The target is the conjugative transposon protein TraO from Allomuricauda.

Target sequence: MSKRNVFSLVFLILFMSIVHAQRSNASFGVLPIYKVNGYGISGNFNYYHNATDYFQISLVAAFSEEQPNSAAAFPFEDYLVNLGYFTTVLTSTKRGISIFFGGGPSLGYEIINDNMVEVSFGVQTPESTWVYRAFASFEMNFYLTDSLSLIVPTTGIYHYNSEVEEIKLLLGLGIRFYLN

Starting minibinder: DKAEEIAEKILDFVEEHRENGGNISVQDFVDHLKNDEIFKAIIDDDDAMNELMDLIIEAHKSMSEEEKEVLKEVLIELFRESGLYAYANMMRQL

A model of the two together, with the target as the first chain:
């Protein structure tokens, strides 16, 4: 058995053990994200506090471009960690739907790449900065089975800024797996 | 009202199950209740289901741990077998 095959087997065994040990009041979701002039991917983990409420940690990787006045588009990379508390707003028996609302802090790392390259005396490096934000989210949850849901989160992210409020909208569509 | 009637049947079963030392079948009760005409009427009525959930959550607060486990077993199976996955999920998290 090759070293690569042994490593893959060991990783799979460790991953299955972690998943098995986390069989509790929890779920995880994976989803592509749409944002204006961009796209992304998100993963989240819910820990259910009671029948109506849950804590969520989510990771977002988003990629967008802004095209300012002149000739260059500036690519943006955002990596966010969101910590939230969610509560049930609505449950509909006939539609098999729950709608949750929640929010909390968002901590991010933003990379701004300038497409105009200075070639004379320098090495171009990405600009990077930590960003402190808040988020609020509505999450539509379509229950497909007792262990699987389709999720449609709509998330607003507020940039903490003294003079300008800026709200970014993220729309996701993905799948949630319940750990029973 | 209908939601109160269903809640009473469920809570009476939990008490009866406790009093008989667990010798009463949970699955037989679930099979009977999922076909109950009053239950069938309320599962199409979101207001009635919300009332039922409120009654169950309130009753759950005053139960012993043994009674809580029986209540959850009944409700998870009842809602799962009735195709009410949102409510089955709520009961797992109760």
């Amino acid at each position: 058995m090759s070293k690569r095959n042994v490593f893959s087997l060991v990783f799979l065994i460790l991953f299955m053990s972690i998943v098995h040990a986390q069989r509790s009041n929890a779920s995880f979701g994976v989803l592509p994200i749409y944002k204006v002039n961009g796209y992304g991917i998100s993963g989240n983990f819910n820990y259910y506090h009671n029948a109506t409420d849950y804590f969520q940690i989510s990771l977002v990787a988003a990629f967008s471009e802004e095209q300012p006045n002149s000739a260059a588009a500036f690519p943006f990379e955002d990596y966010l960690v969101n910590l939230g508390y969610f509560t049930t707003v609505l449950t509909s028996t006939k539609r098999g739907i729950s709608i949750f609302f929640g929010g909390g802090p968002s901590l991010g790392y933003e990379i701004i790449n300038d497409n105009m390259v200075e070639v004379s005396f320098g090495v171009q490096t990405p600009e990077s900065t930590w960003v402190y934000r808040a988020f609020a989210s509505f999450e539509m949850n379509f229950y497909l089975t007792d262990s699987l849901s389709l999720i449609v989160p709509t998330t607003g992210i507020y940039h903490y800024n003294s003079e300008v409020e800026e709200i970014k909208l993220l729309l996701g569509l993905g799948i949630r797996f319940y750990l029973n | 009202d209908k939601a109160e009637e269903i809640a009473e049947k469920i809570l009476d079963f939990v008490e009866e199950h406790r009093e008989n030392g667990g010798n009463i079948s949970v699955q037989d009760f679930v099979d009977h209740l999922k076909n109950d005409e009053i239950f069938k009427a309320i599962i199409d009525d979101d207001d009635a289901m919300n009332e039922l959930m409120d009654l169950i959550i309130e009753a759950h607060k005053s139960m012993s741990e043994e009674e809580k486990e029986v209540l959850k077993e009944v409700l998870i199976e009842l809602f799962r077998e009735s195709g009410l996955y949102a409510y089955a999920n709520m009961m797992r998290q109760l």

No binding measurements enter into what follows; every structure and outcome is a prediction.

## Round 1: R80I, L84K, R92E

Given R80I, L84K and R92E in the binder, the model expects far weaker binding and finds no reliable pose. In the parent, the best design so far, R80 (helix 5) and R92 (helix 6) both lean on target D146, R92 through a salt bridge. Loop residue L84 only grazes the target. Removing both positive charges and placing an acid beside D146 is a plausible cause. The parent stays.

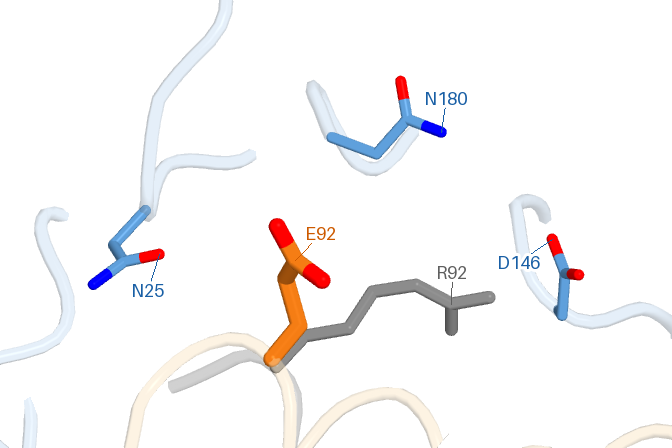
R92E near target D146 and N180, with the variant laid onto the parent's pose, the old side chain gray, the new one orange and target residues blue. In every panel, a dashed line is a polar contact in that particular model; the text follows the consensus of the predictions, so the two can differ.

## Round 2: I43L, I57F, Q93M

Within the binder, I43L, I57F and Q93M leave predicted affinity about the same. Position 43, in helix 3, remains marginal. The larger F57, in helix 4, reaches target A51 and T52, while M93 in helix 6 adds target N25 and N180 to its contact with Y48. The extra packing brings no clear benefit, so the edits are dropped.

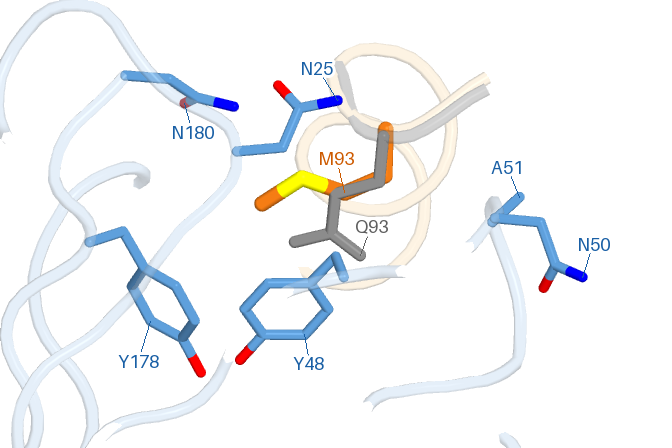
Q93M with target N25, Y48 and N180.

## Round 3: I43V, Y85I, L94F

Once I43V, Y85I and L94F are introduced, the design becomes a much weaker predicted binder, with no dependable pose. I43 and the terminal L94 hardly meet the target, but Y85 in helix 6 lies along target residues Y143 to D146. A short, branched isoleucine may not cover that stretch. The parent is kept.

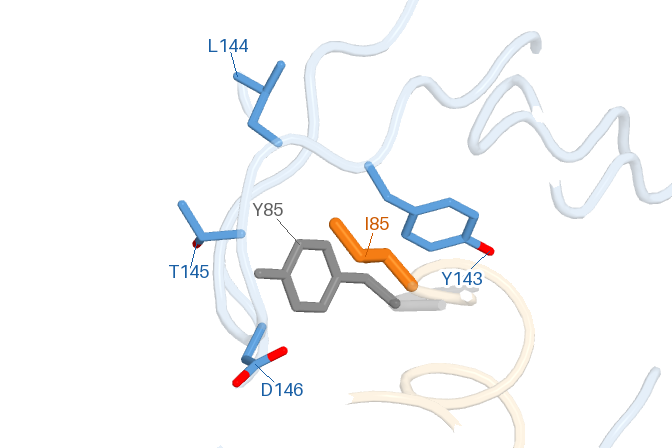
Y85I beside target Y143, L144, T145 and D146.

## Round 4: I57A, L84F, Y87F

After I57A, L84F and Y87F, the binder shows a large predicted loss in affinity and cannot be placed confidently. Y87, in helix 6, packs against target T91 and T93, and phenylalanine lacks the hydroxyl for its hydrogen bond to T93. The other two positions are peripheral, though resizing them could disturb the binder's own packing. The cause is unresolved, and none is kept.

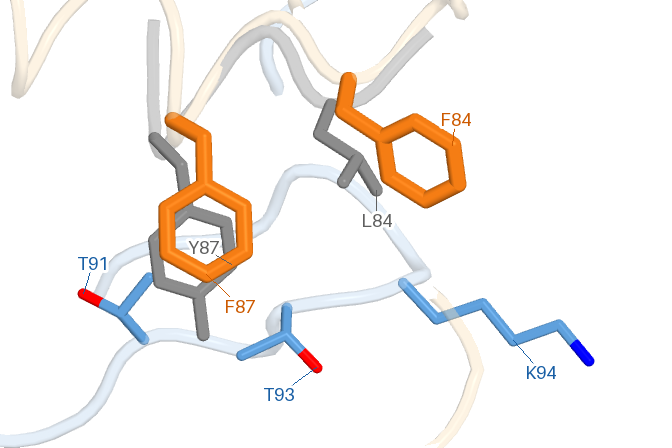
Y87F and L84F near target T91, T93 and K94.

## Round 5: A86E, Y87F, Q93R

The predicted affinity class for A86E, Y87F and Q93R is improved. In helix 6, A86 touches only target Y143, whereas the longer E86 also reaches T91 and G96. R93 keeps target Y48, adds N25 and hydrogen bonds to N180. F87 preserves the tyrosine's packing without its hydrogen bond, so that bond appears dispensable here. All three edits enter the parent.

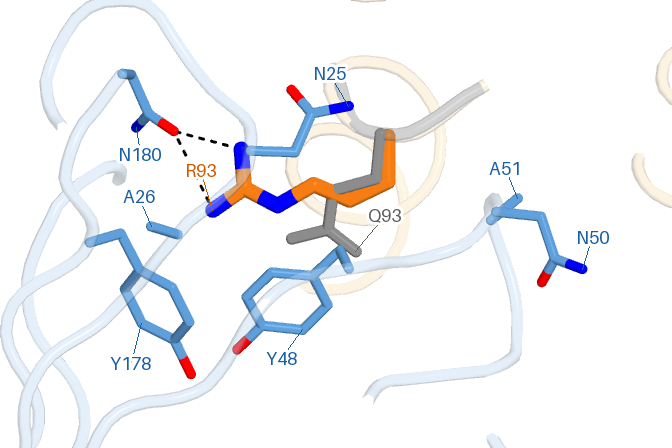
Q93R among target N25, Y48 and N180.

## Round 6: I57F, R80Q, Y85M

With I57F, R80Q and Y85M, the model expects greatly diminished binding. F57 settles against target A51 and Q80 hydrogen bonds to target D146, but M85 gives up the tyrosine's contacts with L144 and D146. Further along the helix, binder N89 loses target Y178 and R93 loses its bond to N180, suggesting that helix 6 sits less snugly. The parent stands.

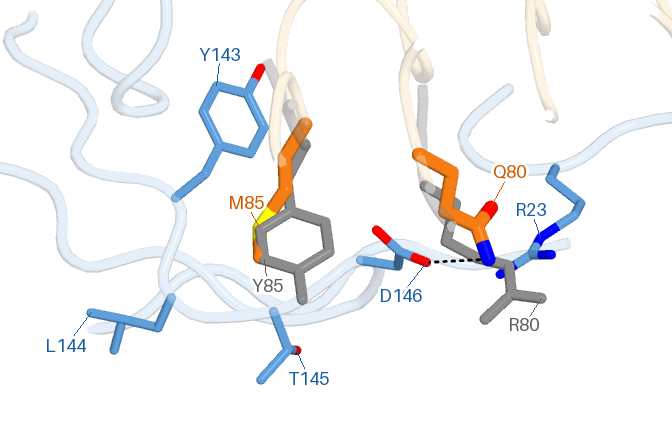
Y85M and R80Q alongside target Y143 to D146.

## Round 7: N89Q, R93N

Together, N89Q and R93N increase the binder's predicted affinity. One carbon longer than asparagine, Q89 keeps the packing on target Y143 and Y178 and also hydrogen bonds to N180. The compact N93 gives up packing on target N25 but retains Y48 and its own bond to N180. Amides can both donate and accept hydrogen bonds, which may suit this polar end of the target chain. Both edits carry forward.

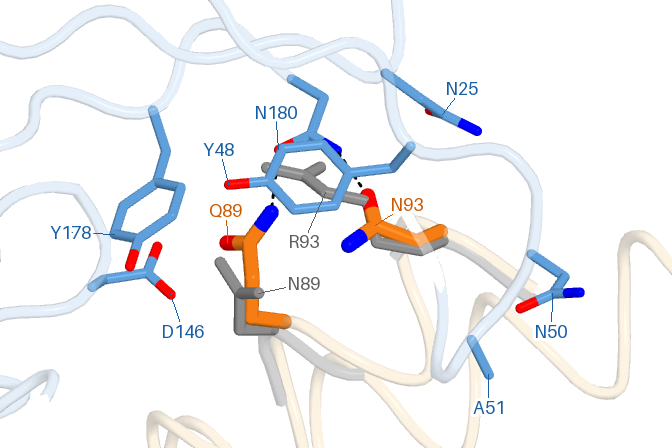
R93N and N89Q near target Y48, Y178 and N180.

## Round 8: D46E, F87W, R92M

Once D46E, F87W and R92M are in place, the binder is predicted to be far weaker. D46, in helix 4, hydrogen bonds to target S92 and the T93 backbone, while E46 only brushes that loop. The bulky W87 trades packing on target T93 for a bond to the S92 backbone. Neutral M92 loses the salt bridge to target D146, although binder R80 forms one instead. Any of these could contribute, and the set is discarded.

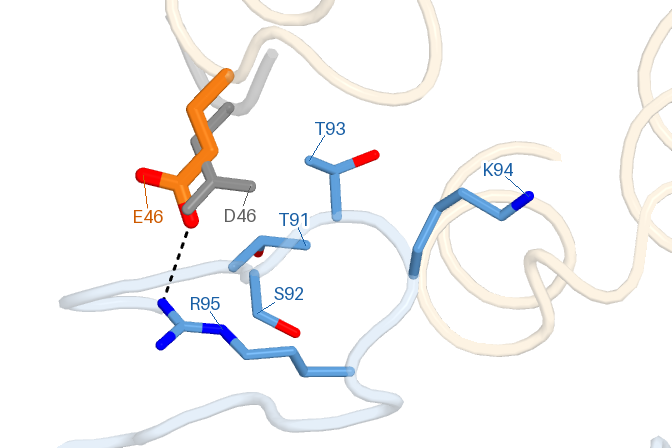
D46E beside target T91, S92 and T93.

## Round 9: D46E, Y85R, R92K

After D46E, Y85R and R92K, the binder shows a predicted gain in affinity over the parent. R85 lies along target Y143, L144 and T145 and forms a salt bridge with D146, so arginine seems to offer both reach and complementary charge. K92 exchanges its predecessor's salt bridge for hydrogen bonds to the D146 backbone and, through its own backbone, to N180.

E46 again lacks the aspartate's hydrogen bonds and simply rests on target T93, so it may be merely tolerated. Nearby, binder D44 gains a salt bridge to target K94. This design becomes the parent.

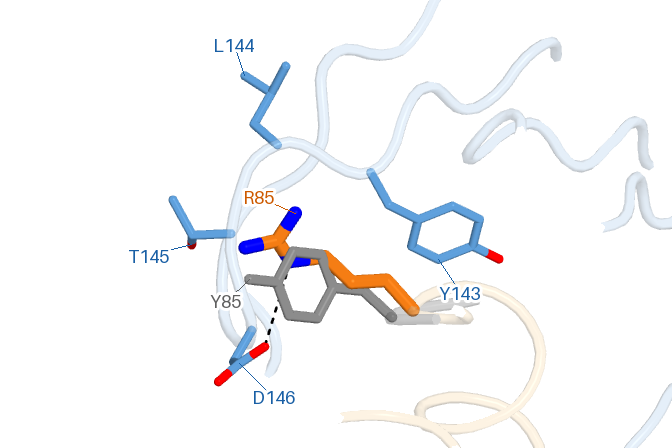
Y85R along target Y143, L144, T145 and D146.

## Round 10: I43R, F87H, M90K

For I43R, F87H and M90K, predicted affinity is severely compromised. R43 loses the backbone hydrogen bond to target T93 and the packing on K94, and the D44 salt bridge goes too. The smaller, more polar H87 holds only target T93, releasing T91 and S92. In helix 6, K90 swaps packing on target A51 for bonds to T91 and S98, which apparently cannot offset the looser hold on the loop. The parent remains.

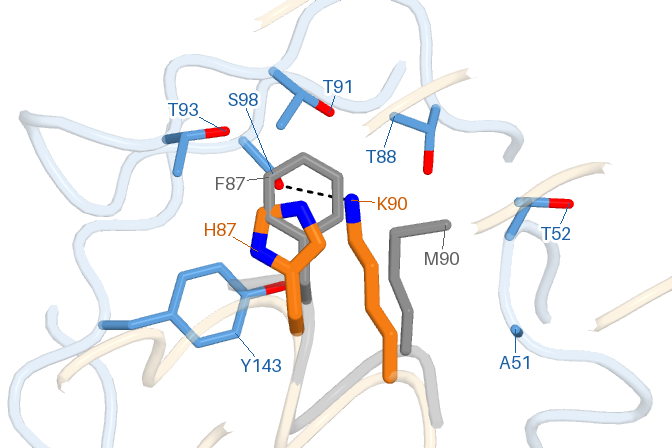
M90K and F87H near target A51, T91, T93 and S98.

## Round 11: R80V, R85D, Q89S

Given R80V, R85D and Q89S, the model expects much poorer binding and offers no trustworthy pose. Both arginines form salt bridges with target D146 in the parent. Valine cannot do so, and aspartate probably repels it. Serine also looks too short to span target Y143, Y178 and N180. The edits are set aside.

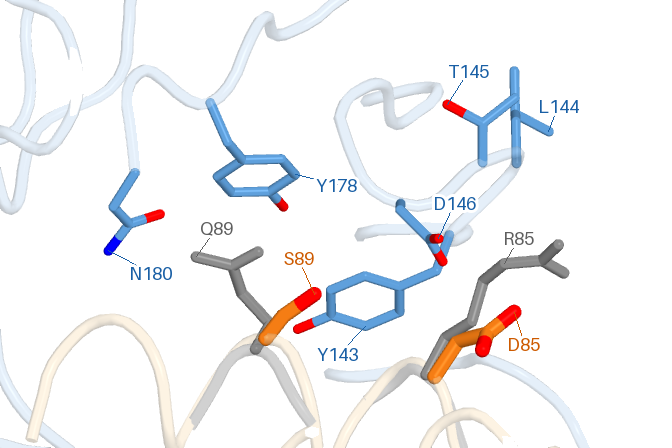
R85D and Q89S, overlaid on the parent's pose, near target Y143, D146, Y178 and N180.

## Round 12: Q89S, N93R, L94D

Within the binder, Q89S, N93R and L94D sharply decrease predicted affinity, leaving no convincing pose. Arginine at 93 was compatible with the site in round 5, so suspicion falls more on the shortened side chain at 89, or on the acid replacing L94 where it packs against target A51. The parent is unchanged.

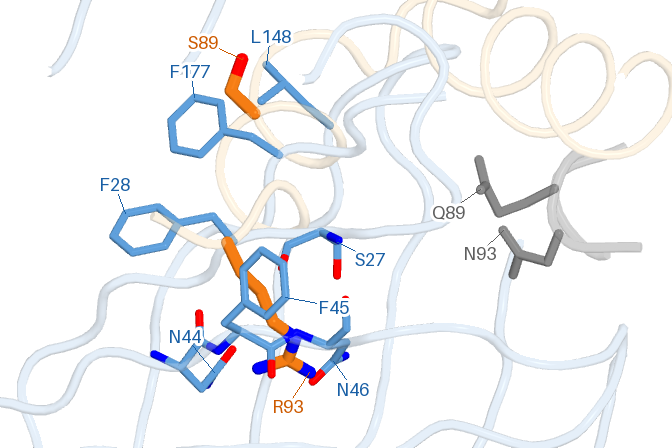
N93R and Q89S, overlaid on the parent's pose, with target S27, F28, N44, F45 and N46.

## Round 13: E46Y, R85W, K92L

Once E46Y, R85W and K92L are introduced, predicted binding is far weaker and the pose is uncertain. Tryptophan cannot reproduce the R85 salt bridge to target D146, and leucine's side chain cannot hydrogen bond as lysine's can. Tyrosine may also crowd target T93. Hydrophobic bulk seems a poor substitute for these charged residues, and the parent is retained.

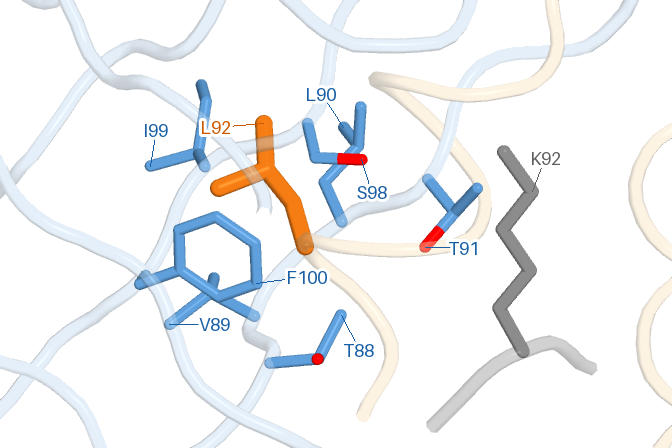
K92L, overlaid on the parent's pose, with target T88 to T91 and S98 to F100.

## Round 14: D45H, M49N

After D45H and M49N, the binder shows a large loss in predicted affinity. D45, in a loop, and M49, in helix 4, only skim target T93, and neither replacement makes a lasting contact. Yet the pose shifts, and binder I43 and D44 lose their hold on target T93 and K94. The original residues may help shape this corner of the binder, so both stay.

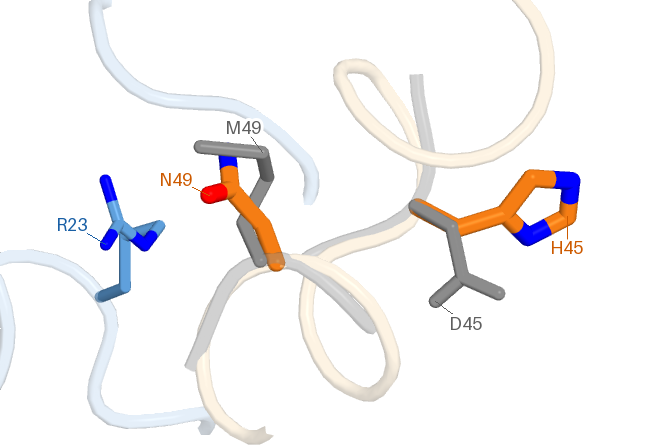
M49N and D45H near target R23, with the parent laid onto the new pose.

## Round 15: E46N, E86R, L94V

The predicted affinity class for E46N, E86R and L94V is heavily compromised, with no credible pose. The parent's E86 nestles into the target loop, hydrogen bonding to S92 and the backbone of K94 and G96. Arginine cannot accept hydrogen bonds as a carboxylate does, making it the likeliest cause, though the shorter N46 and V94 could also cost packing. None is adopted.

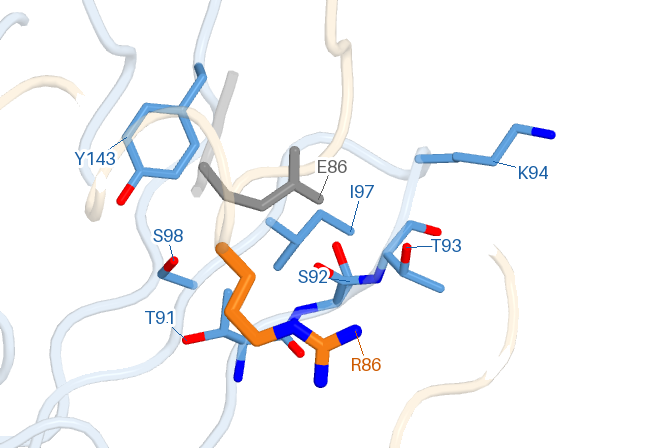
E86R, overlaid on the parent's pose, near target T91 to K94 and Y143.

## Round 16: E46Q, Q89F, N93G

With E46Q, Q89F and N93G, the model expects diminished binding. Q46 gains hydrogen bonds to the backbone of target T91 and T93, and F89 packs among target Y48, Y143 and Y178. G93 leaves Y48 and bonds to target A51, backbone to backbone. However, binder positions 89, 92 and 93 all lose their hydrogen bonds to target N180, which may outweigh the gains. The parent holds.

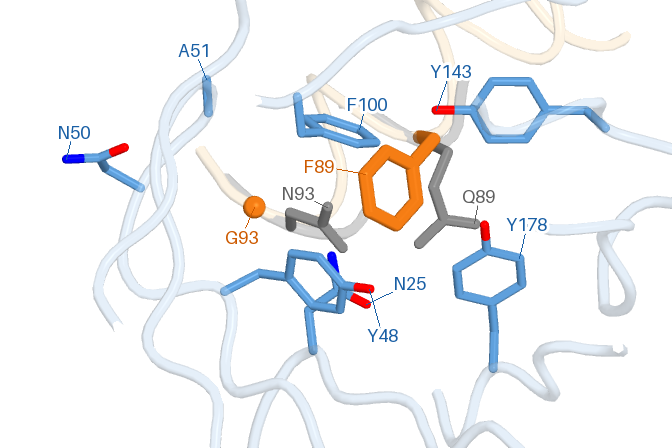
Q89F and N93G near target Y48, A51, Y143 and Y178.

## What the predictions favor

The best design comes from round 9 and carries D46E, Y85R, A86E, Y87F, N89Q, R92K and Q93N. It is predicted to bind far better than the starting design, with a confidently modelled interface.

Final sequence: DKAEEIAEKILDFVEEHRENGGNISVQDFVDHLKNDEIFKAIIDDEDAMNELMDLIIEAHKSMSEEEKEVLKEVLIELFRESGLREFAQMMKNL

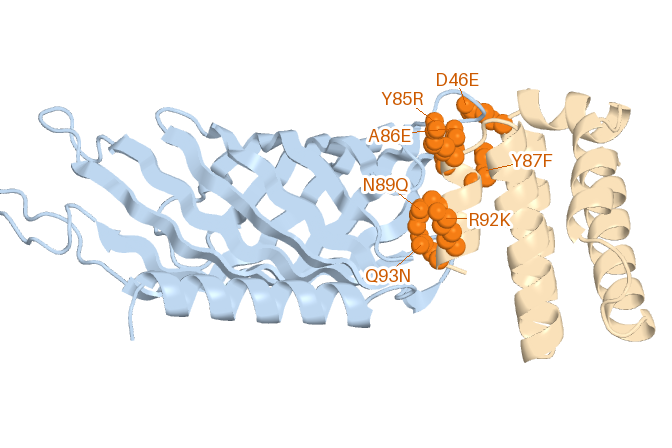
The final complex, with the target pale blue, the binder pale orange and side chains that differ from the start as orange spheres.

Because edits always came in groups, each preference is an inference. Helix 6 carries most of the interface. Around target D146, the predictions favor long, positively charged side chains: arginine at binder positions 80 and 85, and lysine or arginine at 92. Against the target's T91 to G96 loop, they favor glutamate at 86 and phenylalanine at 87, supported by binder I43, D44 and L84. Near target Y48, Y178 and N180, they favor amides, with glutamine at 89 and asparagine at 93. Hydrophobic binder residues I57, M90 and L94 cover target A51.

The predictions argue against acids or hydrophobic replacements for the basic residues facing target D146, a positive charge at binder position 86, a very short side chain at 89, and trading the hydrogen bonds to target N180 for extra packing. Even lightly contacting binder residues such as D45 and M49 are best changed with caution.